The problem at this site is one of mixed chemistry. The target presents helix faces where small greasy side chains sit among acidic ones, flanked by a strand edge and loops that offer polar groups and an occasional positive charge. A binder has to cover the greasy patches without leaving the charged and polar groups unanswered. The target is the NifU N-terminal domain-containing protein of the NIF system from Candidatus Paceibacterota; NifU proteins serve as scaffolds for assembling iron-sulfur clusters. The binder is a nanobody. Every structure and every outcome described here is computed, and none has been measured.

Target sequence: MPEDLYQEQIIEAASNPANMGELSEFDVATREVSNSCGDAFSVQIKLSKDRAVAEDIKWQGNGCAIGMAAMSLVSSACVEQPVSLILKWGEKEMLENLGLDHISPSRSKCMMLGLRTIQSCLKKL

Starting binder sequence: QVQLVESGGALVQPGGSLRLSCAASGFTVSLYAMRWYRQAPGKEREWVAGMSGFVGYASYEDSVKGRFTISRDDARNTVYLQMNSLKPEDTAVYYCNVDYGGDYWGQGTQVTVSS

Binder residues are numbered sequentially along the chain, not by an antibody scheme. In the starting model, three binder loops share the work. In CDR1, L31 lies against the target's Q9 and L73, Y32 reaches N16 and A18, and R35 forms a salt bridge with D56. In CDR2, S52 rests on A77, the backbone of G53 bonds to that of S76, and Y57 and S59 cover Q81 and E80. In CDR3, D99 pairs with K58, while Y100 bonds to E12 and N16. This design is the first baseline.

Trial 1 makes two changes, F54->I in CDR2 and D103->N in CDR3. Regarding the target, this variant is predicted to be a better binder than the baseline, and both changes are carried forward. F54 only grazes the target's N97, whereas I54 settles against A77. That suits a small greasy residue, and may explain the gain. Residue 103 has no steady target contact before or after, so its share is unclear.

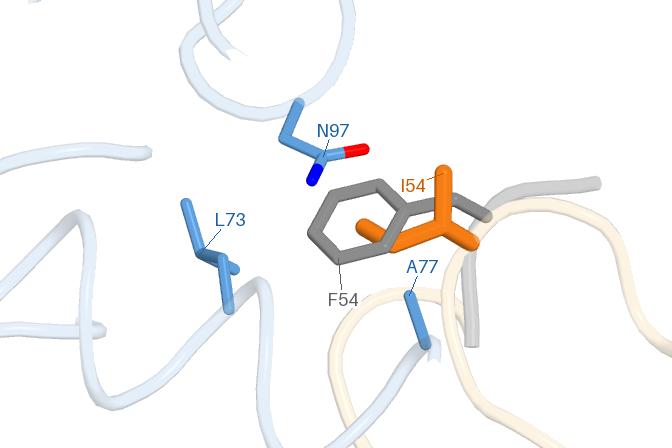
F54->I, with the old side chain in gray, the new one in orange and the target's L73, A77 and N97 in blue. Dashes in these pictures mark polar contacts in a single prediction; some don't hold up in repeat predictions, and the text doesn't count them.

Trial 2 makes one change, Y32->W in CDR1. With it, predicted binding comes out far weaker than for the baseline, which stays. Y32 hydrogen-bonds to the backbone of the target's N16 and lies against A18; for W32 the model finds no reliable placement. Tryptophan lacks tyrosine's hydroxyl, which probably costs the bond to N16.

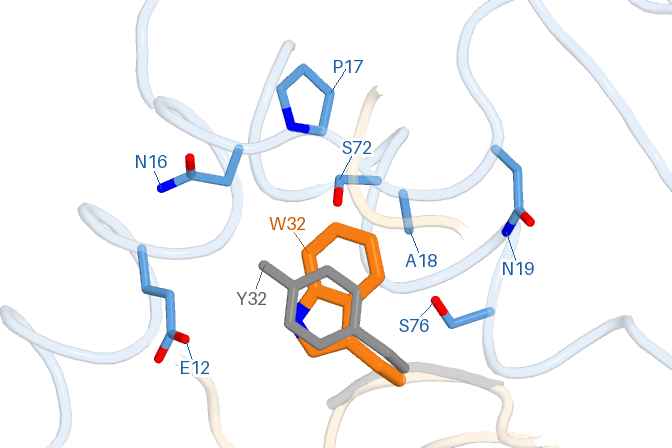
Y32->W, laid onto the earlier design's pose, near the target's E12, N16, A18 and S76.

Trial 3 makes two changes in CDR2, G53->S and S59->G. Following them, predicted affinity for the target decreases relative to the baseline, which is kept. S53 preserves the backbone bond to the target's S76 and adds side-chain bonds to the backbone of S76 and A77. G59, however, loses most of S59's contact with E80, and the backbone bond from L31 to S76 disappears. Glycine has no side chain to cover E80, a likely part of the cost, though the two changes are not separated.

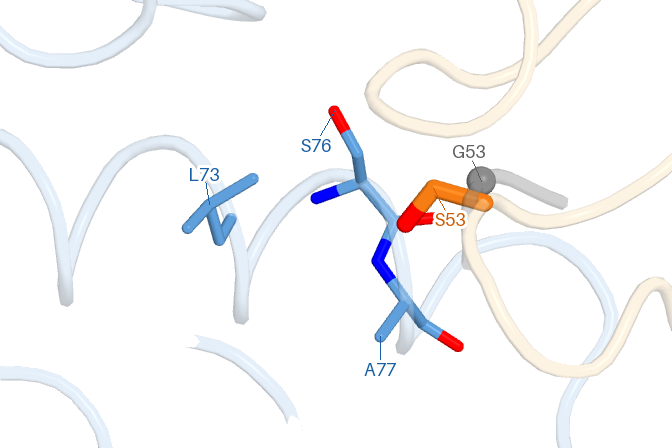
G53->S beside the target's L73, S76 and A77.

Trial 4 makes two changes, S52->R in CDR2 and D99->N in CDR3. Regarding the target, this variant is predicted to be a worse binder than the baseline, which stays in place. R52 gains a good deal: a salt bridge with the target's E96, hydrogen bonds to N97 and the backbone of E93, and contact with A77 and E93. N99 bonds to N19 and touches V79 but gives up D99's salt bridge with K58, since asparagine carries no charge. That loss may weigh in the result, but the whole binder also shifts to a different pose.

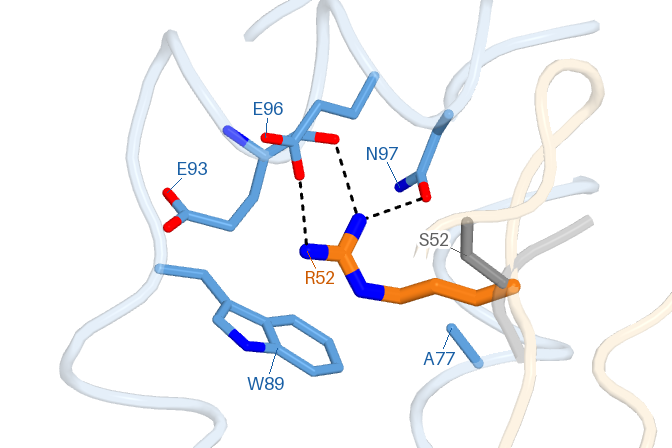
S52->R, with the old binder laid onto the new pose, near the target's A77, W89, E93, E96 and N97.

Trial 5 makes two changes in CDR1, L31->N and R35->K. With them, predicted binding comes out weaker than for the baseline, which remains. L31 covers the target's Q9, E12 and L73, and R35 holds its salt bridge with D56; neither replacement is placed with confidence. Polar asparagine is a poor match for greasy L73, which may contribute. Lysine keeps the positive charge, so charge alone does not account for any effect at 35.

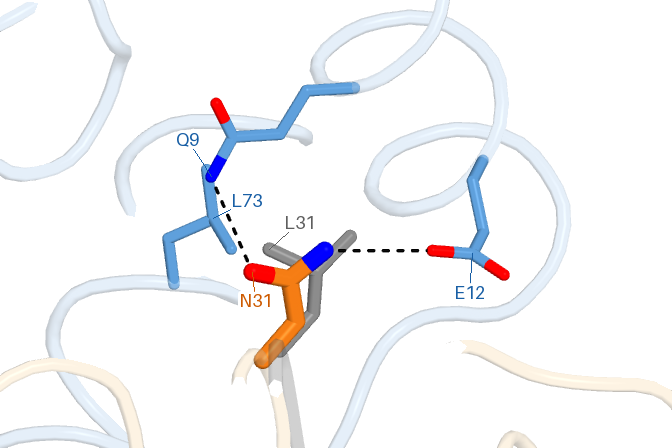
L31->N beside the target's Q9, E12 and L73.

Trial 6 makes two changes, Y32->L in CDR1 and G53->L in CDR2. Following them, predicted affinity for the target falls far below that of the baseline, which is retained. Y32 has its bond to the backbone of the target's N16 and its contact with A18, and G53 has its backbone bond to S76. Neither leucine is modelled dependably. Leucine cannot replace tyrosine's hydrogen bond, and bulk at 53 may add to the harm.

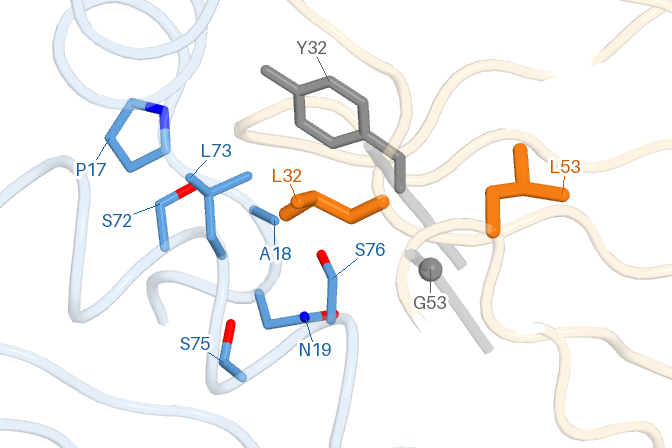
Y32->L and G53->L, laid onto the earlier design's pose, near the target's A18, N19, L73 and S76.

Trial 7 makes two changes in CDR2, V55->T and S59->D. Regarding the target, this variant is predicted to be a better binder than the baseline, and both changes are carried forward. V55 makes no steady contact, while T55 hydrogen-bonds to the target's Q81. D59 still covers E80, but brings one negative charge close to another. The bonds from L31 to S76 and from Y32 to N16 are also lost. The polar match between T55 and Q81 is the likelier source of the gain, though the pair is not tested apart.

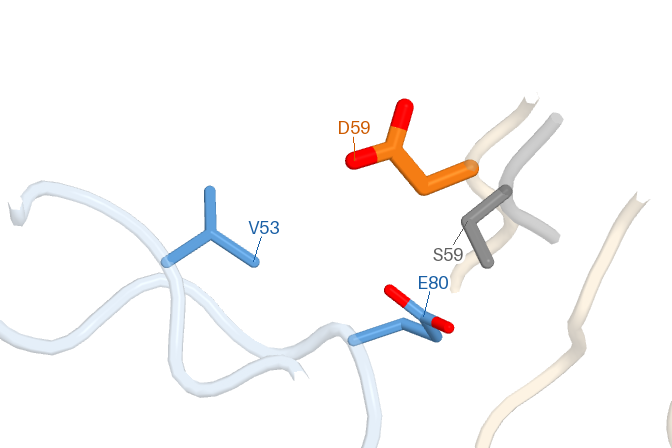
S59->D beside the target's V53 and E80.

Trial 8 makes two changes in CDR1, L31->K and A33->Q. With them, predicted binding comes out far weaker than for the baseline, which stands. L31 lies on the target's Q9 and L73, and A33 sits against V79; the model commits to no position for either new side chain. Both changes put polar groups where greasy ones met greasy neighbors, a plausible reason for the drop.

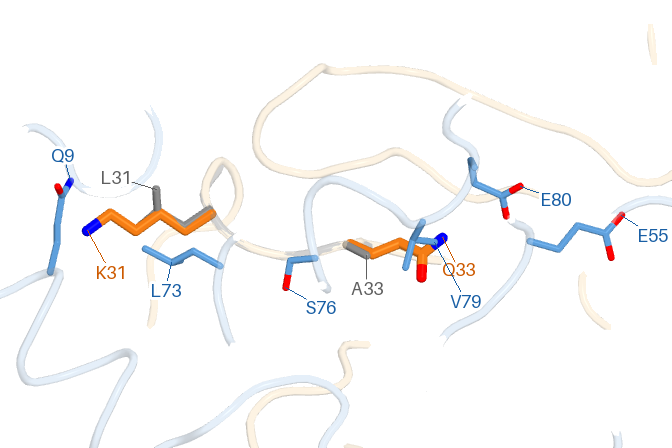
L31->K and A33->Q, laid onto the earlier design's pose, near the target's Q9, L73, V79 and E80.

Trial 9 makes two changes, Y32->Q in CDR1 and S52->V in CDR2. Following them, predicted affinity for the target drops far below that of the baseline, which is unchanged. Y32 now covers the target's A18 and L73, and S52 touches A77. Both replacements are left without a trustworthy pose. Glutamine has no aromatic ring to cover A18 and L73, which may matter most; V52's part cannot be separated.

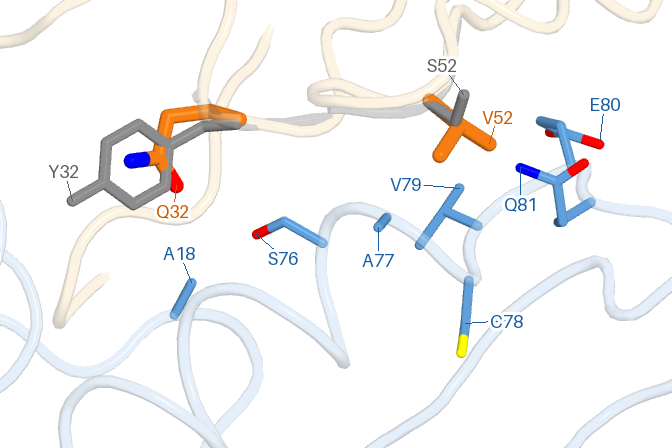
Y32->Q and S52->V, laid onto the earlier design's pose, near the target's A18, A77, V79 and Q81.

Trial 10 makes two changes in CDR2, G53->A and Y57->W. Regarding the target, this variant is predicted to be a far worse binder than the baseline, which is kept. G53 makes its backbone bond to S76, and Y57 lies over the target's Q81 and P82. Neither new residue is placed convincingly. Both side chains are larger than those they replace, so crowding is possible, but the contacts do not settle which change does the damage.

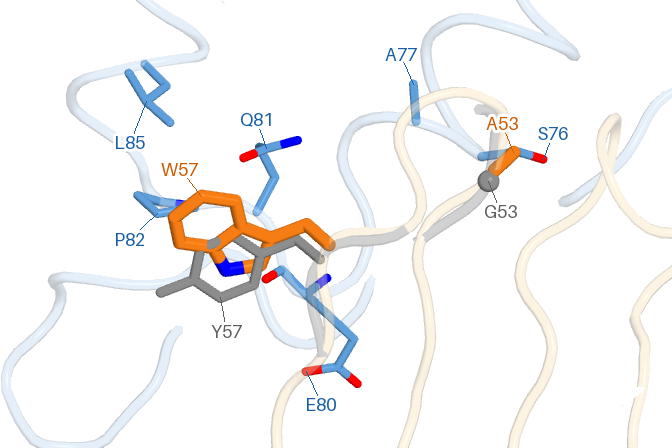
G53->A and Y57->W near the target's S76, A77, Q81 and P82.

Trial 11 makes two changes, G50->M in CDR2 and Y100->M in CDR3. With them, predicted binding comes out far weaker than for the baseline, which holds. M50 gains contact with the target's V79 and E80, where G50 only skims E80. M100 still touches N16 but loses Y100's hydrogen bonds to E12 and N16, which methionine is poorly suited to replace. Several contacts from L31 and Y32 improve, yet Y57 leaves P82 and D99 loses its bond to N19.

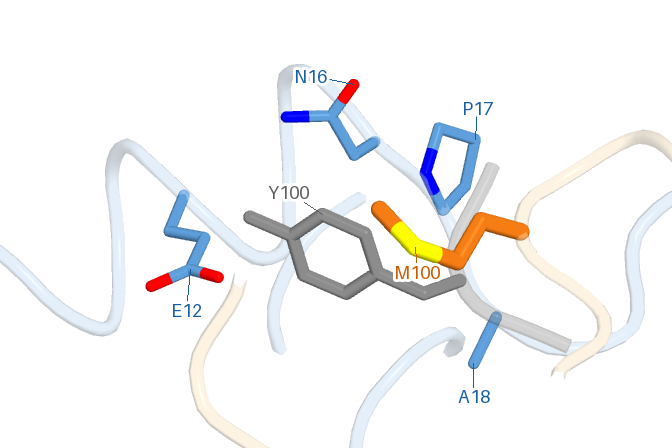
Y100->M beside the target's E12, N16, P17 and A18.

Trial 12 makes one change, I54->F in CDR2, restoring the starting residue. Following it, predicted affinity for the target increases by a large margin over the baseline, and the change is carried forward. I54 touches the target's L73 and N97; F54 lies against E96 and N97, and D99 gains contact with A18. The broader aromatic ring may cover this edge better. The contacts do not show why the reverse swap accompanies a gain in trial 1, but D103->N is made alongside it there, and residues 55 and 59 have changed since.

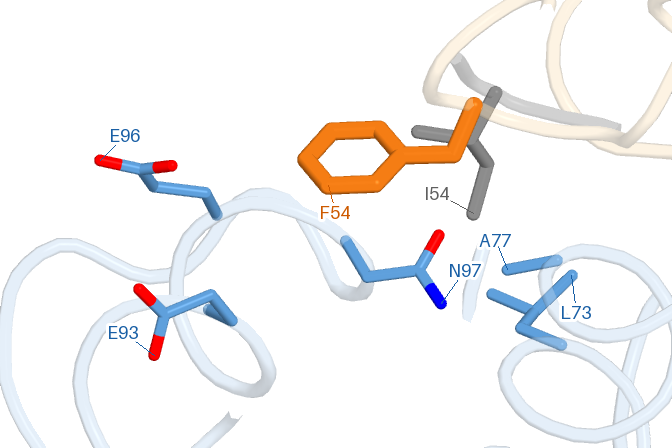
I54->F near the target's L73, A77, E93, E96 and N97.

Trial 13 makes two changes, Y32->F in CDR1 and D99->M in CDR3. Regarding the target, this variant is predicted to be a far worse binder than the baseline, which stays. Y32 covers the target's A18 and L73; D99 touches A18, bonds to the backbone of N19 and pairs with K58. No dependable pose emerges for either replacement. Phenylalanine keeps the ring, so the loss of D99's charge opposite K58 is a likely contributor.

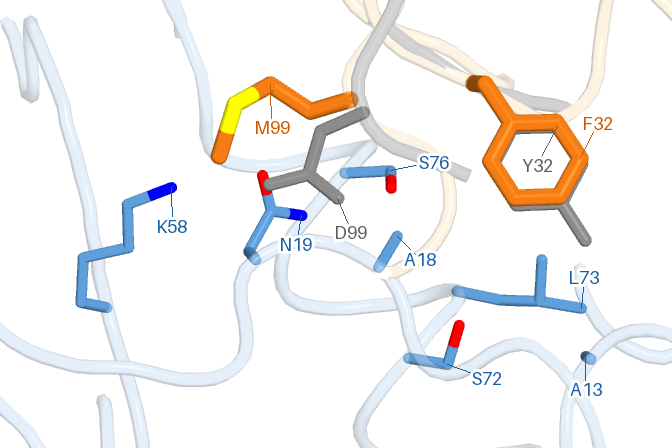
Y32->F and D99->M, laid onto the earlier design's pose, near the target's A18, N19, K58 and L73.

Trial 14 makes two changes, A33->R in CDR1 and Y100->R in CDR3. With them, predicted binding comes out far weaker than for the baseline, which remains. R33 touches the target's S76 and V79, and R100 keeps the bond to N16 while adding a salt bridge with E12. Elsewhere, R35 loses its salt bridge with D56 and G53 its backbone bond to S76. Those losses may outweigh the new charge pairing.

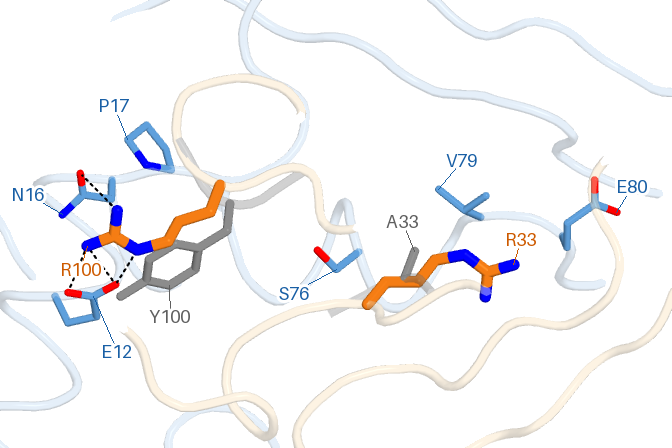
A33->R and Y100->R near the target's E12, N16, S76 and V79.

Trial 15 makes two changes in CDR2, F54->M and T55->R. Following them, predicted affinity for the target decreases sharply against the baseline, which is retained. M54 moves onto the target's L73, A77 and N97, leaving E96. R55 trades T55's bond to Q81 for a salt bridge with E96 and bonds to N97 and the backbone of E93. T28 regains bonds to E12, while G101 loses its backbone bond to N16. The contact list looks rich, and does not explain so large a drop.

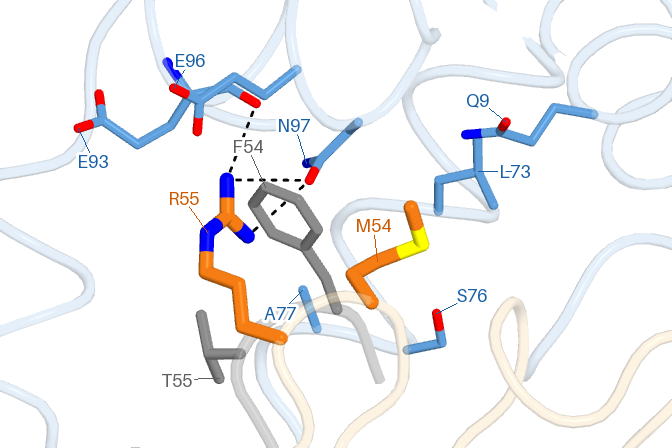
F54->M and T55->R near the target's L73, A77, E93, E96 and N97.

Trial 16 makes two changes, T55->G in CDR2 and D99->N in CDR3. Regarding the target, this variant is predicted to be a far worse binder than the baseline, which is unchanged. T55 holds its bond to Q81, and D99 its contacts with the target's A18, N19 and K58; neither replacement is placed reliably. Glycine has no side chain to bond to Q81, and asparagine no charge to pair with K58, so both may contribute.

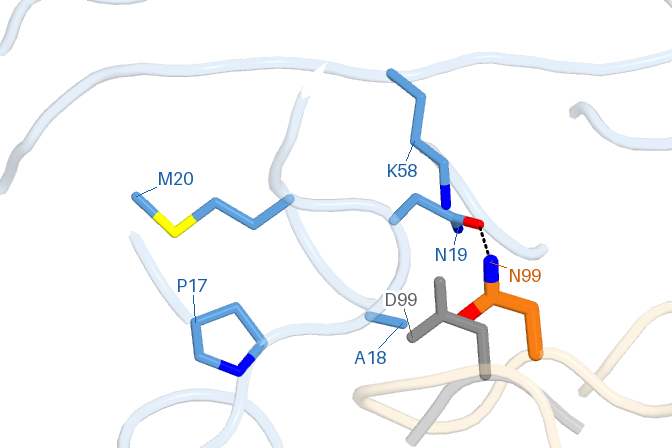
D99->N beside the target's P17, A18, N19, M20 and K58.

The overall best is therefore the variant from trial 12. It differs from the start by V55->T, S59->D and D103->N, and its predicted binding is far stronger.

Final binder sequence: QVQLVESGGALVQPGGSLRLSCAASGFTVSLYAMRWYRQAPGKEREWVAGMSGFTGYADYEDSVKGRFTISRDDARNTVYLQMNSLKPEDTAVYYCNVDYGGNYWGQGTQVTVSS

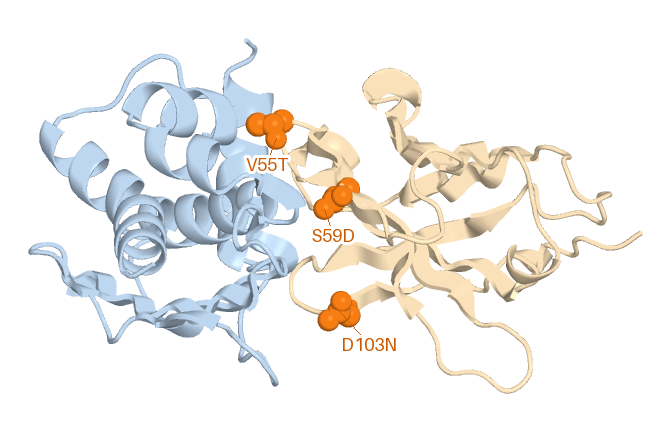
The whole final complex, with the target in pale blue, the binder in pale orange and the side chains that differ from the start as orange spheres.

The predictions favor a binder that meets each part of this site with a matching side chain. In CDR1, position 32 calls for tyrosine over the target's A18 and L73: tryptophan fails there on its own, and leucine, glutamine and phenylalanine fail in pairs. Position 31 appears to need a greasy residue against L73, and position 33 a small one beside V79. R35 pairs with D56, though its replacement by lysine is tested only alongside another change.

In CDR2, phenylalanine at 54 is the best supported choice in the final setting, and threonine at 55 is favored for its bond to Q81. Positions 52 and 53 seem to want small residues near A77 and S76, and every replacement tried at either one accompanies a loss, always with a partner change. Y57 is best left over Q81 and P82. D59 is tolerated beside E80, but its like charge is no evident advantage. In CDR3, aspartate at 99 suits K58, and Y100 suits N16; their replacements all lose, again in pairs.

What to avoid follows from this: bulk at 53, polar or charged residues at 31 and 33, and loss of the negative charge at 99. Arginines aimed at the target's acidic residues also deserve caution. At 52, 55 and 100 they form new salt bridges in the models, yet each of those variants is predicted to bind less well.